Nanobody mutations against a Streptomycetaceae beta/gamma crystallin domain

The binder, a nanobody, covered a surface made of a short helix, several loops and the neighbouring strands of a beta/gamma crystallin domain-containing protein from Streptomycetaceae. The patch mixed aromatic and aliphatic side chains with prolines, glycines and an arginine. Every structure and outcome below was computed, and none was measured.

Target sequence: MNQTSCTTGDLLHIWGHYTRPLISGPSGPFEFCAANAGTMGLGIGAWVDKISTGNNDIQMNDANGATVRISRWNIVTFPNQPPNIASIQIF

Starting binder: QVQLQESGGGLVQAGGSLRLSCAASGRTGQIVNMGWFRQAPGKEREFVTAIYFFVDLTNYADSVKGRFTISRDNAKNTAYLQMNSLKPEDTAVYYCAGEVFTYRGGPTFYDYWGQGTQVTVSS

Folding the sequences together gives this model.
């Protein structure tokens, strides 16, 4: 899984935010884009607000061990209850 | 398993500059973020700055904003702290801390700490 610039709609594109005490790292919104098979850990306190899978079949692994699979060419938004995600995998 | 090693500390005159490095080695997973902390004699450890390795999200303590800049090199698993316009009150041991995705069972933010590097700013 390779992090890349958010330039095209075929990338995995994640919008989220961190909630953390200052002494544990910055809080605030983030976004990143990625491609190619693999797994990326998000660390502690990451909440996924929106995801566009592009040309990627993906799995989100939440902080409690539950999994969510989303097939390619989908956009999913979590406006009220963003999941707390520990890692994301591209197949 | 993961080790953090600071380098670049030393003695510098007020108004001078130093660049610290923190390199992660060993059985590393993915670095999520690295932070810098400092502790002066007789004071509590204080937050200086941190950076995420996969997104553009940073934060700085008010006392260093505009003078210090954090950056990263993902290929080297390394964070850098450029310290400019140094003041005597910046004198401290500087510690690197890291959040690394290597353990799925325990929720901690900074699991790994360096040994520290001394920065001394003379007037």
């Amino acid at each position: 899984m390779n992090q890349t610039s958010c330039t095209t709609g075929d990338l995995l594109h994640i919008w989220g935010h961190y909630t953390r005490p200052l002494i544990s790292g910055p809080s605030g919104p983030f976004e990143f884009c990625a491609a190619n098979a693999g797994t990326m850990g998000l660390g502690i306190g990451a909440w996924v607000d929106k995801i566009s899978t592009g040309n990627n079949d993906i799995q989100m692994n939440d902080a409690n061990g539950a999994t969510v699979r989303i097939s390619r060419w989908n956009i999913v938004t979590f406006p009220n209850q963003p999941p707390n995600i520990a890692s994301i995998q591209i197949f | 398993q993961v080790q953090l090693q600071e380098s670049g500390g030393g003695l510098v005159q007020a108004g001078g500059s130093l660049r610290l490095s923190c390199a992660a080695s060993g059985r590393t997973g993915q670095i999520v973020n690295m932070g810098w902390f400092r502790q002066a004699p007789g004071k509590e450890r204080e937050f200086v700055t941190a950076i995420y390795f996969f997104v553009d999200l940073t934060n700085y303590a008010d006392s260093v904003k505009g003078r210090f800049t954090i950056s990263r090199d993902n290929a080297k698993n390394t964070a850098y702290l450029q310290m400019n316009s140094l003041k005597p009150e910046d004198t401290a041991v500087y510690y690197c801390a890291g959040e690394v995705f290597t353990y799925r069972g325990g929720p901690t933010f900074y699991d790994y700490w360096g040994q520290g590097t001394q920065v001394t700013v003379s007037s």

Numbering runs sequentially along each chain and follows no antibody scheme. At the start, the binder's CDR1 lay over target residues Met40 to Gly43, and its CDR2 against target Tyr18, Pro26, Phe30 and Phe32. CDR3 paired with target Arg20 and reached Ser24 and Ile44, while framework phenylalanines rested on target Leu22 and Ile23. Each trial mutated the parent, meaning the best binder so far, and was compared with it.

Trial 1. Adding asparagine 59 to serine and phenylalanine 109 to tyrosine was predicted to make binding tighter. In CDR2, the smaller Ser59 lay against target Pro26 as the asparagine had. In CDR3, Tyr109 kept the phenylalanine's contacts with target Ser24 and Ile44 but not those with Arg20 and Pro21. The backbone of binder Phe54 also gained a hydrogen bond to target Gln3. The trial did not separate the two mutations, and both entered the parent.

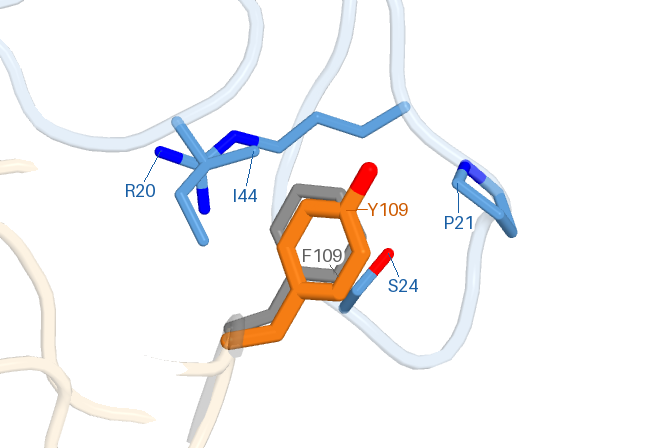
Phenylalanine 109 to tyrosine near target Arg20, Pro21, Ser24 and Ile44, with the old side chain gray, the new one orange and the target blue. Throughout, dashed lines are the polar contacts of just the one model drawn; some don't hold up in repeat predictions, and the text doesn't count them.

Trial 2. Applied to the parent, tyrosine 52 to asparagine favored binding in the prediction. The CDR2 tyrosine had packed against target Tyr18, Arg20 and Pro26, hydrogen-bonding to Arg20 and the Pro26 backbone, whereas Asn52 touched only Tyr18. Binder Ala50 also left Pro26. In exchange, binder Asn33 formed a hydrogen bond to the backbone of target Ser24, and binder Phe101 reached target Ala86. Removing the bulky ring may have let the other loops settle more comfortably. Asn52 was carried forward.

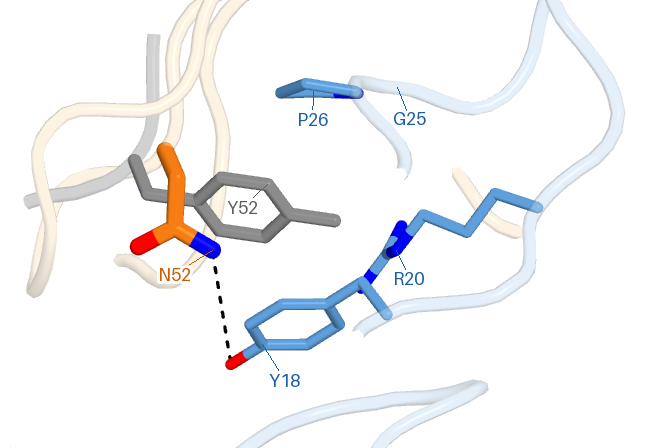
Tyrosine 52 to asparagine, with target Tyr18, Arg20, Gly25 and Pro26.

Trial 3. Tyrosine 109 to phenylalanine was, by computation, a probable impairment. In the current parent, Tyr109 lay against target Arg20, Pro21, Ser24 and Ile44. Phenylalanine held only Ser24 and Ile44, although binder Val55 picked up target Phe32. The side chains differ only by a hydroxyl, which presumably suited this partly polar site, though no hydrogen bond from it was seen. Tyr109 stayed.

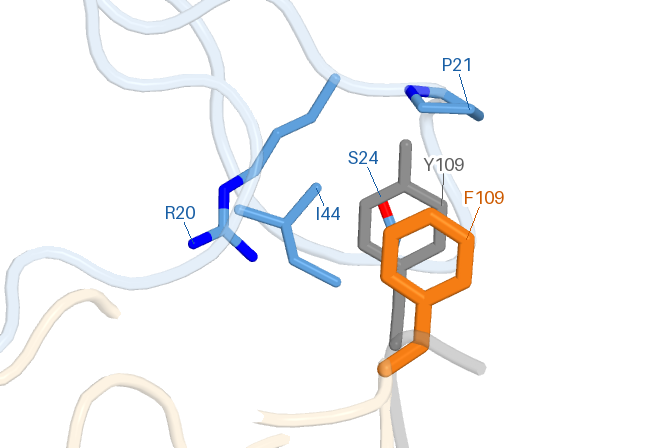
Tyrosine 109 to phenylalanine, with target Arg20, Pro21, Ser24 and Ile44.

Trial 4. The variant with asparagine 52 to aspartate and leucine 57 to aspartate was modelled as a severely compromised binder. It could not be placed reliably on the target, so its contacts were unknown. In the parent's CDR2, Asn52 had rested on target Tyr18, and Leu57 on target Pro26 and Gly28. Pressing carboxylates against this largely nonpolar surface would plausibly cost them water without supplying good partners. Either mutation could have been responsible, and neither was kept.

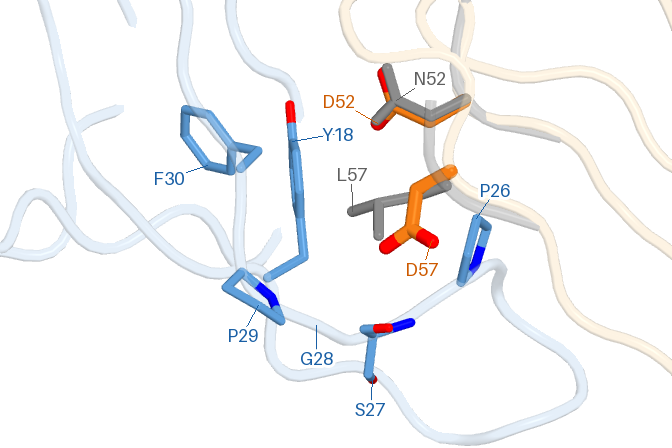
Leucine 57 to aspartate and asparagine 52 to aspartate, laid onto the parent's pose, with target Tyr18 and Pro26 through Phe30.

Trial 5. Predicted binding by the serine 59 to threonine variant trailed that of the parent. Serine had touched only target Pro26, while threonine, larger by a methyl group, also reached Leu22 and Gly25. Binder Phe101, however, lost target Ala86. The branched side chain may have nudged the binder out of its preferred seating, so wider local contact brought no advantage. Ser59 was retained.

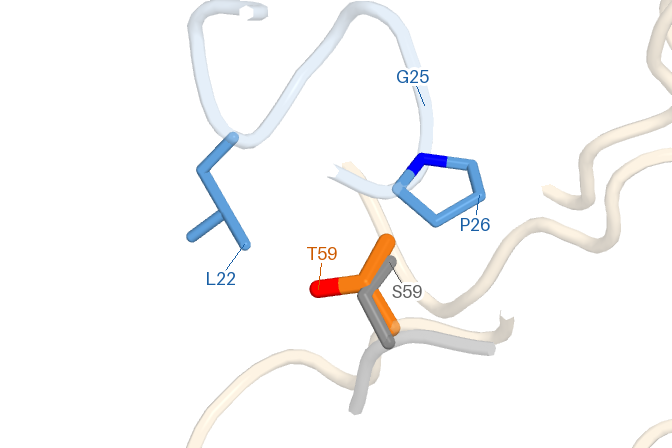
Serine 59 to threonine, with target Leu22, Gly25 and Pro26.

Trial 6. For binding to the target, tyrosine 110 to valine was computed to be detrimental. The CDR3 tyrosine had leaned on Ser24 in the target's helix, and valine made no lasting contact, probably because it was too short. The hydrogen bond from binder Asn33 to the Ser24 backbone disappeared too, as did the contact between binder Phe101 and target Ala86. The parent was unchanged.

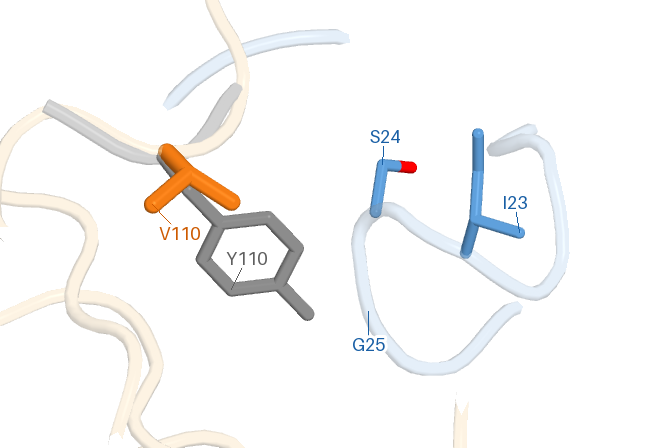
Tyrosine 110 to valine, with target Ile23, Ser24 and Gly25.

Trial 7. Adding leucine 57 to tyrosine and tyrosine 109 to leucine was expected to make binding much weaker. No dependable binding arrangement emerged. Leu57 had fitted against target Pro26 and Gly28, where a tyrosine might have been too large. Tyr109 had spanned target Arg20, Pro21, Ser24 and Ile44, a reach that leucine might not match. The two effects could not be told apart, and both mutations were dropped.

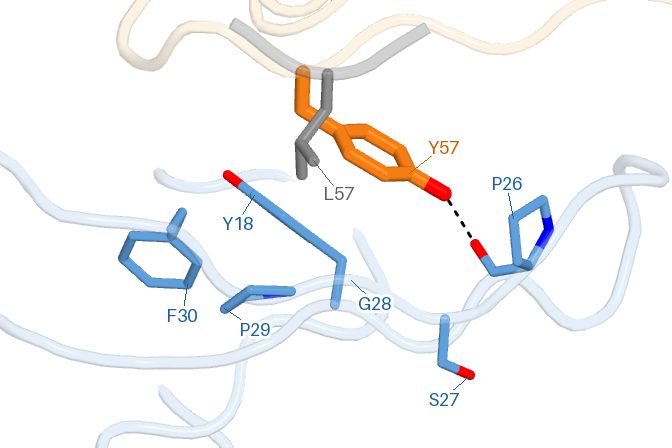
Leucine 57 to tyrosine, with target Tyr18 and Pro26 through Phe30.

Trial 8. Applied to the parent, tyrosine 110 to histidine disfavored binding in the model. Like valine, histidine failed to hold the tyrosine's contact with target Ser24. The rest of the interface shifted: binder Glu99 gained packing on target Ile44, and binder Phe101 traded target Ala86 for Thr39 and Met40. Binder Val32 and Leu57 came away from target Leu42 and Gly28, respectively. A smaller aromatic ring was apparently not enough, which suggested that tyrosine's length mattered. Tyr110 remained.

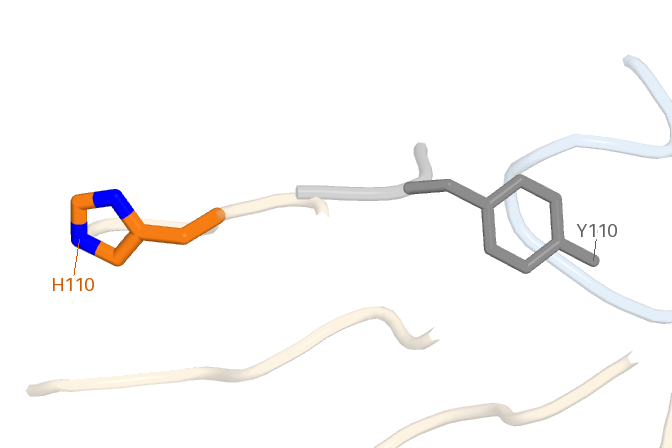
Tyrosine 110 to histidine, with the parent laid onto the new pose and no target residue near enough to be drawn.

Trial 9. Valine 55 to proline was predicted to be a probable impairment. In CDR2, valine had packed against target Phe30, and proline added Tyr18 and Phe32. Binder Asn52 gained Pro26 and a hydrogen bond to Arg20 on the target, while binder Val32 moved from target Leu42 to Gly41. However, the hydrogen bonds from binder Asn33 to target Ser24 and from the binder's Phe54 backbone to target Gln3 were lost. Proline restricts the backbone and may have bent the loop unfavorably. Val55 was kept.

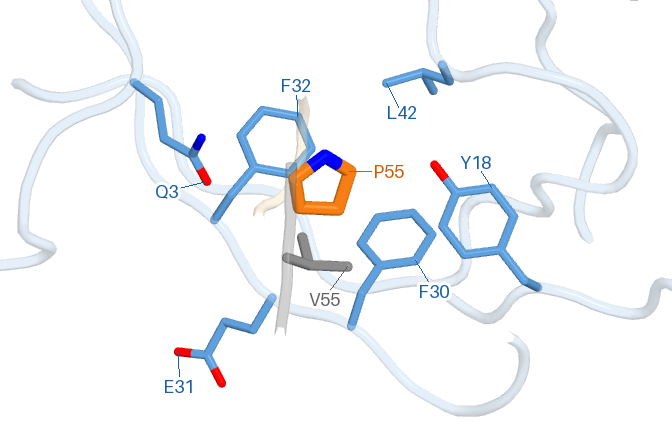
Valine 55 to proline, with target Gln3, Tyr18, Phe30, Glu31, Phe32 and Leu42.

Trial 10. The variant with serine 59 to tyrosine and tyrosine 109 to phenylalanine behaved in the computation as a far poorer binder. Its position on the target was too uncertain to read contacts from. Phe109 alone had caused a milder setback in trial 3, which pointed to an added cost from Tyr59. A large ring where serine had met target Pro26 could have crowded the site, in keeping with the threonine result. Neither mutation was adopted.

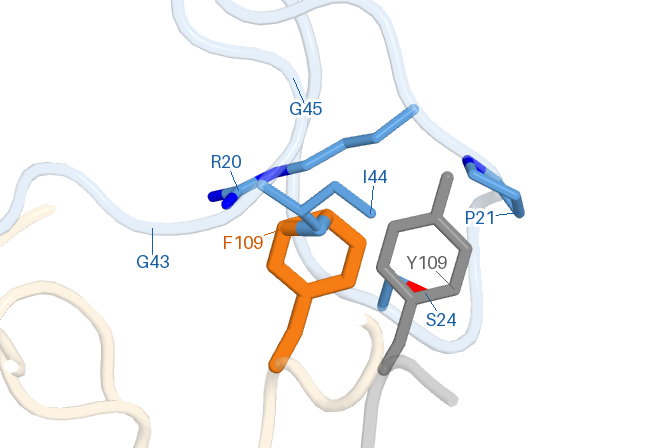
Tyrosine 109 to phenylalanine, with target Arg20, Pro21, Ser24, Gly43, Ile44 and Gly45.

Trial 11. Modelled binding by the proline 107 to asparagine variant surpassed that of the parent. The CDR3 proline had made no consistent contact, whereas asparagine lay against target Ile44, a residue also touched by binder Tyr109. No other contacts changed. The gain may have come from this extra packing, from freeing the backbone of the proline ring, or from both. Asn107 joined the parent.

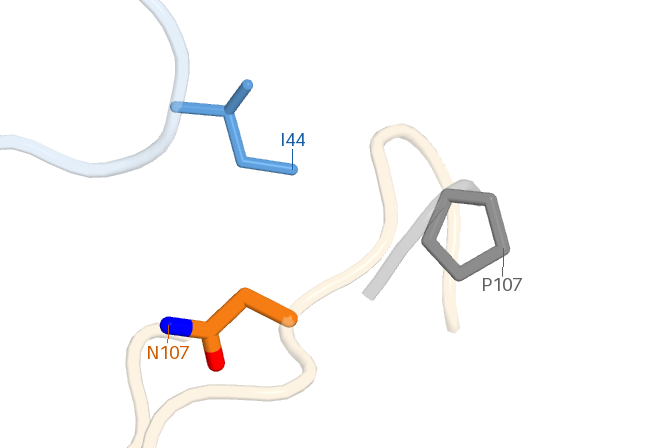
Proline 107 to asparagine beside target Ile44, with the parent laid onto the new pose.

Trial 12. For binding to the target, glutamate 99 to aspartate with tyrosine 109 to leucine was predicted to be strongly detrimental. In CDR3, Glu99 had formed a salt bridge with target Arg20 and a hydrogen bond to the Ile44 backbone. Aspartate, with the same charge but one carbon shorter, made neither and only grazed Ile44. Leu109 kept target Ser24 and Ile44 and added Ile23, but gave up Arg20 and Pro21. Binder Tyr110 lost a hydrogen bond to the target's Ile23 backbone, and binder Phe101 left target Ala86. Both mutated positions had let go of Arg20, a likely cause of the decline, and both mutations were discarded.

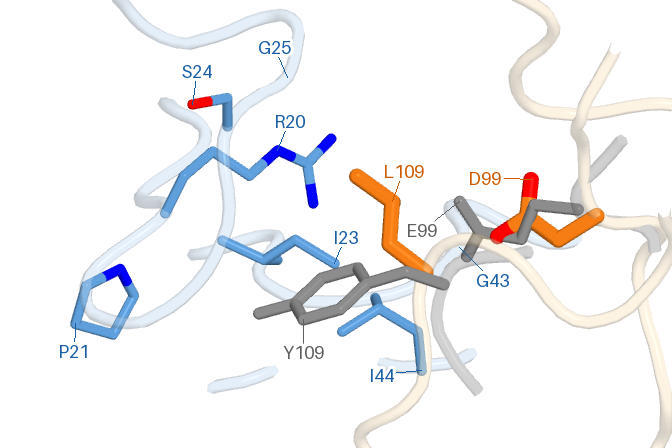
Tyrosine 109 to leucine and glutamate 99 to aspartate, with target Arg20, Pro21, Ile23, Ser24, Gly25, Gly43 and Ile44.

Trial 13. Adding asparagine 33 to valine and phenylalanine 54 to leucine was computed to make binding tighter. In CDR1, Val33 gave up the hydrogen bond to the target's Ser24 backbone and merely brushed Arg20, Ser24, Gly25 and Pro26. In CDR2, Phe54 had by now packed only against target Met40. Leu54 nestled among Phe32, Met40 and Leu42 while preserving the backbone hydrogen bond to target Gln3. Binder Gln30, Val55 and Glu99 gained packing on target Gly41, Tyr18 and Ile44, respectively. The flexible leucine may have fitted this hydrophobic cluster better than a rigid ring, but neither mutation was tested alone. Both were carried forward.

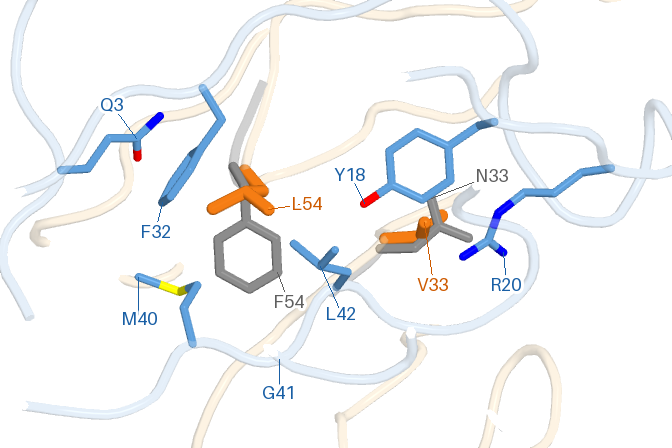
Phenylalanine 54 to leucine and asparagine 33 to valine, with target Gln3, Tyr18, Arg20, Phe32, Met40, Gly41 and Leu42.

Trial 14. Applied to the parent, valine 55 to leucine with tyrosine 103 to glutamate heavily disfavored predicted binding. Leu55 added target Phe32 to the valine's contacts with Tyr18 and Phe30. In CDR3, Glu103 scarcely reached target Thr39, on which the tyrosine had rested. Binder Asn52 switched from packing on target Tyr18 to hydrogen-bonding with it, binder Leu57 lost target Gly28, and binder Tyr110 stopped packing on target Ile23. Crowding in CDR2 or the new negative charge might have contributed, but the contacts did not explain so large a drop. The parent stood.

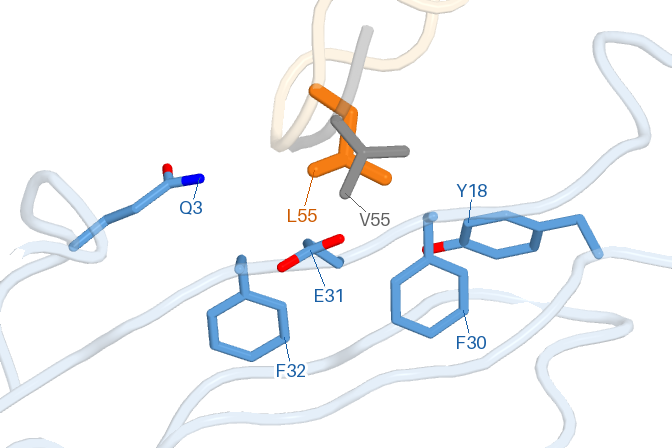
Valine 55 to leucine, with target Gln3, Tyr18, Phe30, Glu31 and Phe32.

Trial 15. Leucine 54 to phenylalanine with glutamate 99 to arginine was, in the model, a probable impairment and a large one. The variant found no trustworthy placement on the target. Leu54 had packed against target Phe32, Met40 and Leu42, but earlier parents had tolerated phenylalanine there. Arg99 was therefore the likelier culprit, since it would replace the salt bridge to target Arg20 with two positive charges close together. Neither mutation was retained.

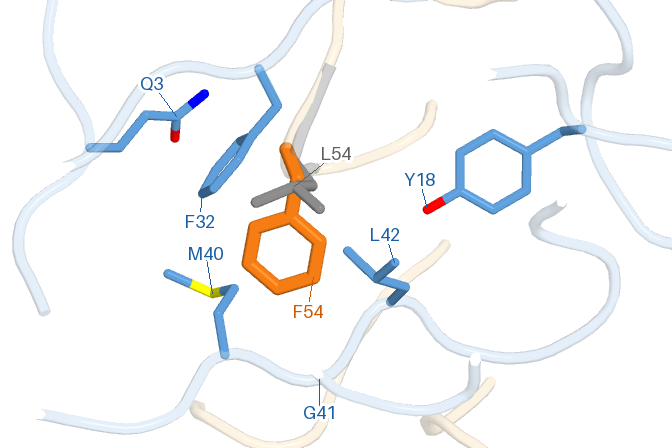
Leucine 54 to phenylalanine, laid onto the parent's pose, with target Gln3, Tyr18, Phe32, Met40, Gly41 and Leu42.

Trial 16. Variant tyrosine 103 to arginine was predicted to behave as a binder roughly equivalent to the parent. Tyrosine had packed against target Thr39, and arginine made only glancing contact with it. That packing therefore seemed to contribute little, so its loss was unlikely to have explained trial 14 by itself. Tyr103 was left in place.

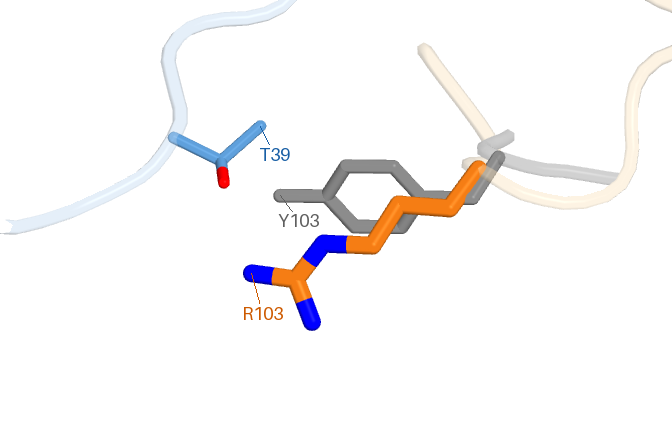
Tyrosine 103 to arginine, with target Thr39.

The best design overall came from trial 13. It had a confidently modelled interface and was predicted to bind far better than the starting nanobody, from which it differed by Val33, Asn52, Leu54, Ser59, Asn107 and Tyr109.

Final binder: QVQLQESGGGLVQAGGSLRLSCAASGRTGQIVVMGWFRQAPGKEREFVTAINFLVDLTSYADSVKGRFTISRDNAKNTAYLQMNSLKPEDTAVYYCAGEVFTYRGGNTYYDYWGQGTQVTVSS

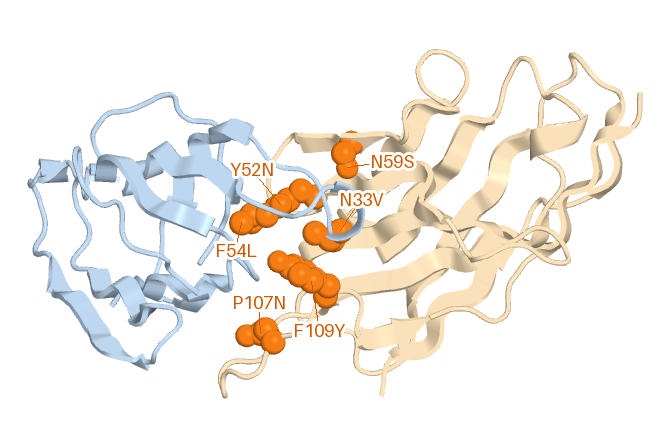
The whole final complex, with the target pale blue, the binder pale orange and the side chains that differ from the start as orange spheres.

The predictions favored a binder that engaged target Arg20 and Ile44 through CDR3. Glu99 supplied a negative charge long enough to reach the arginine, Tyr109 lay across both residues, and Asn107 added contact with Ile44. Tyr110 held Ile23 and Ser24 in the target's helix, and both tyrosines did better than the smaller replacements tried. Binder Gln30 on target Met40 and Gly41, Phe47 on Leu22 and Ile23, and Phe101 on Gly41, Ala86 and Ser87 completed the interface, though none was mutated.

In CDR2, the predictions favored modest, uncharged side chains: Asn52 beside target Tyr18, Val55 on Tyr18 and Phe30, Leu57 along Pro26 to Gly28, and Ser59 at Pro26. Leu54 suited the target's Phe32, Met40 and Leu42 cluster, with the caveat that it arrived together with Val33. The predictions argued against proline at binder position 55 and extra bulk at 59. On the weaker evidence of paired mutations, they also argued against acidic residues at 52 and 57, and against shortening Glu99 or reversing its charge.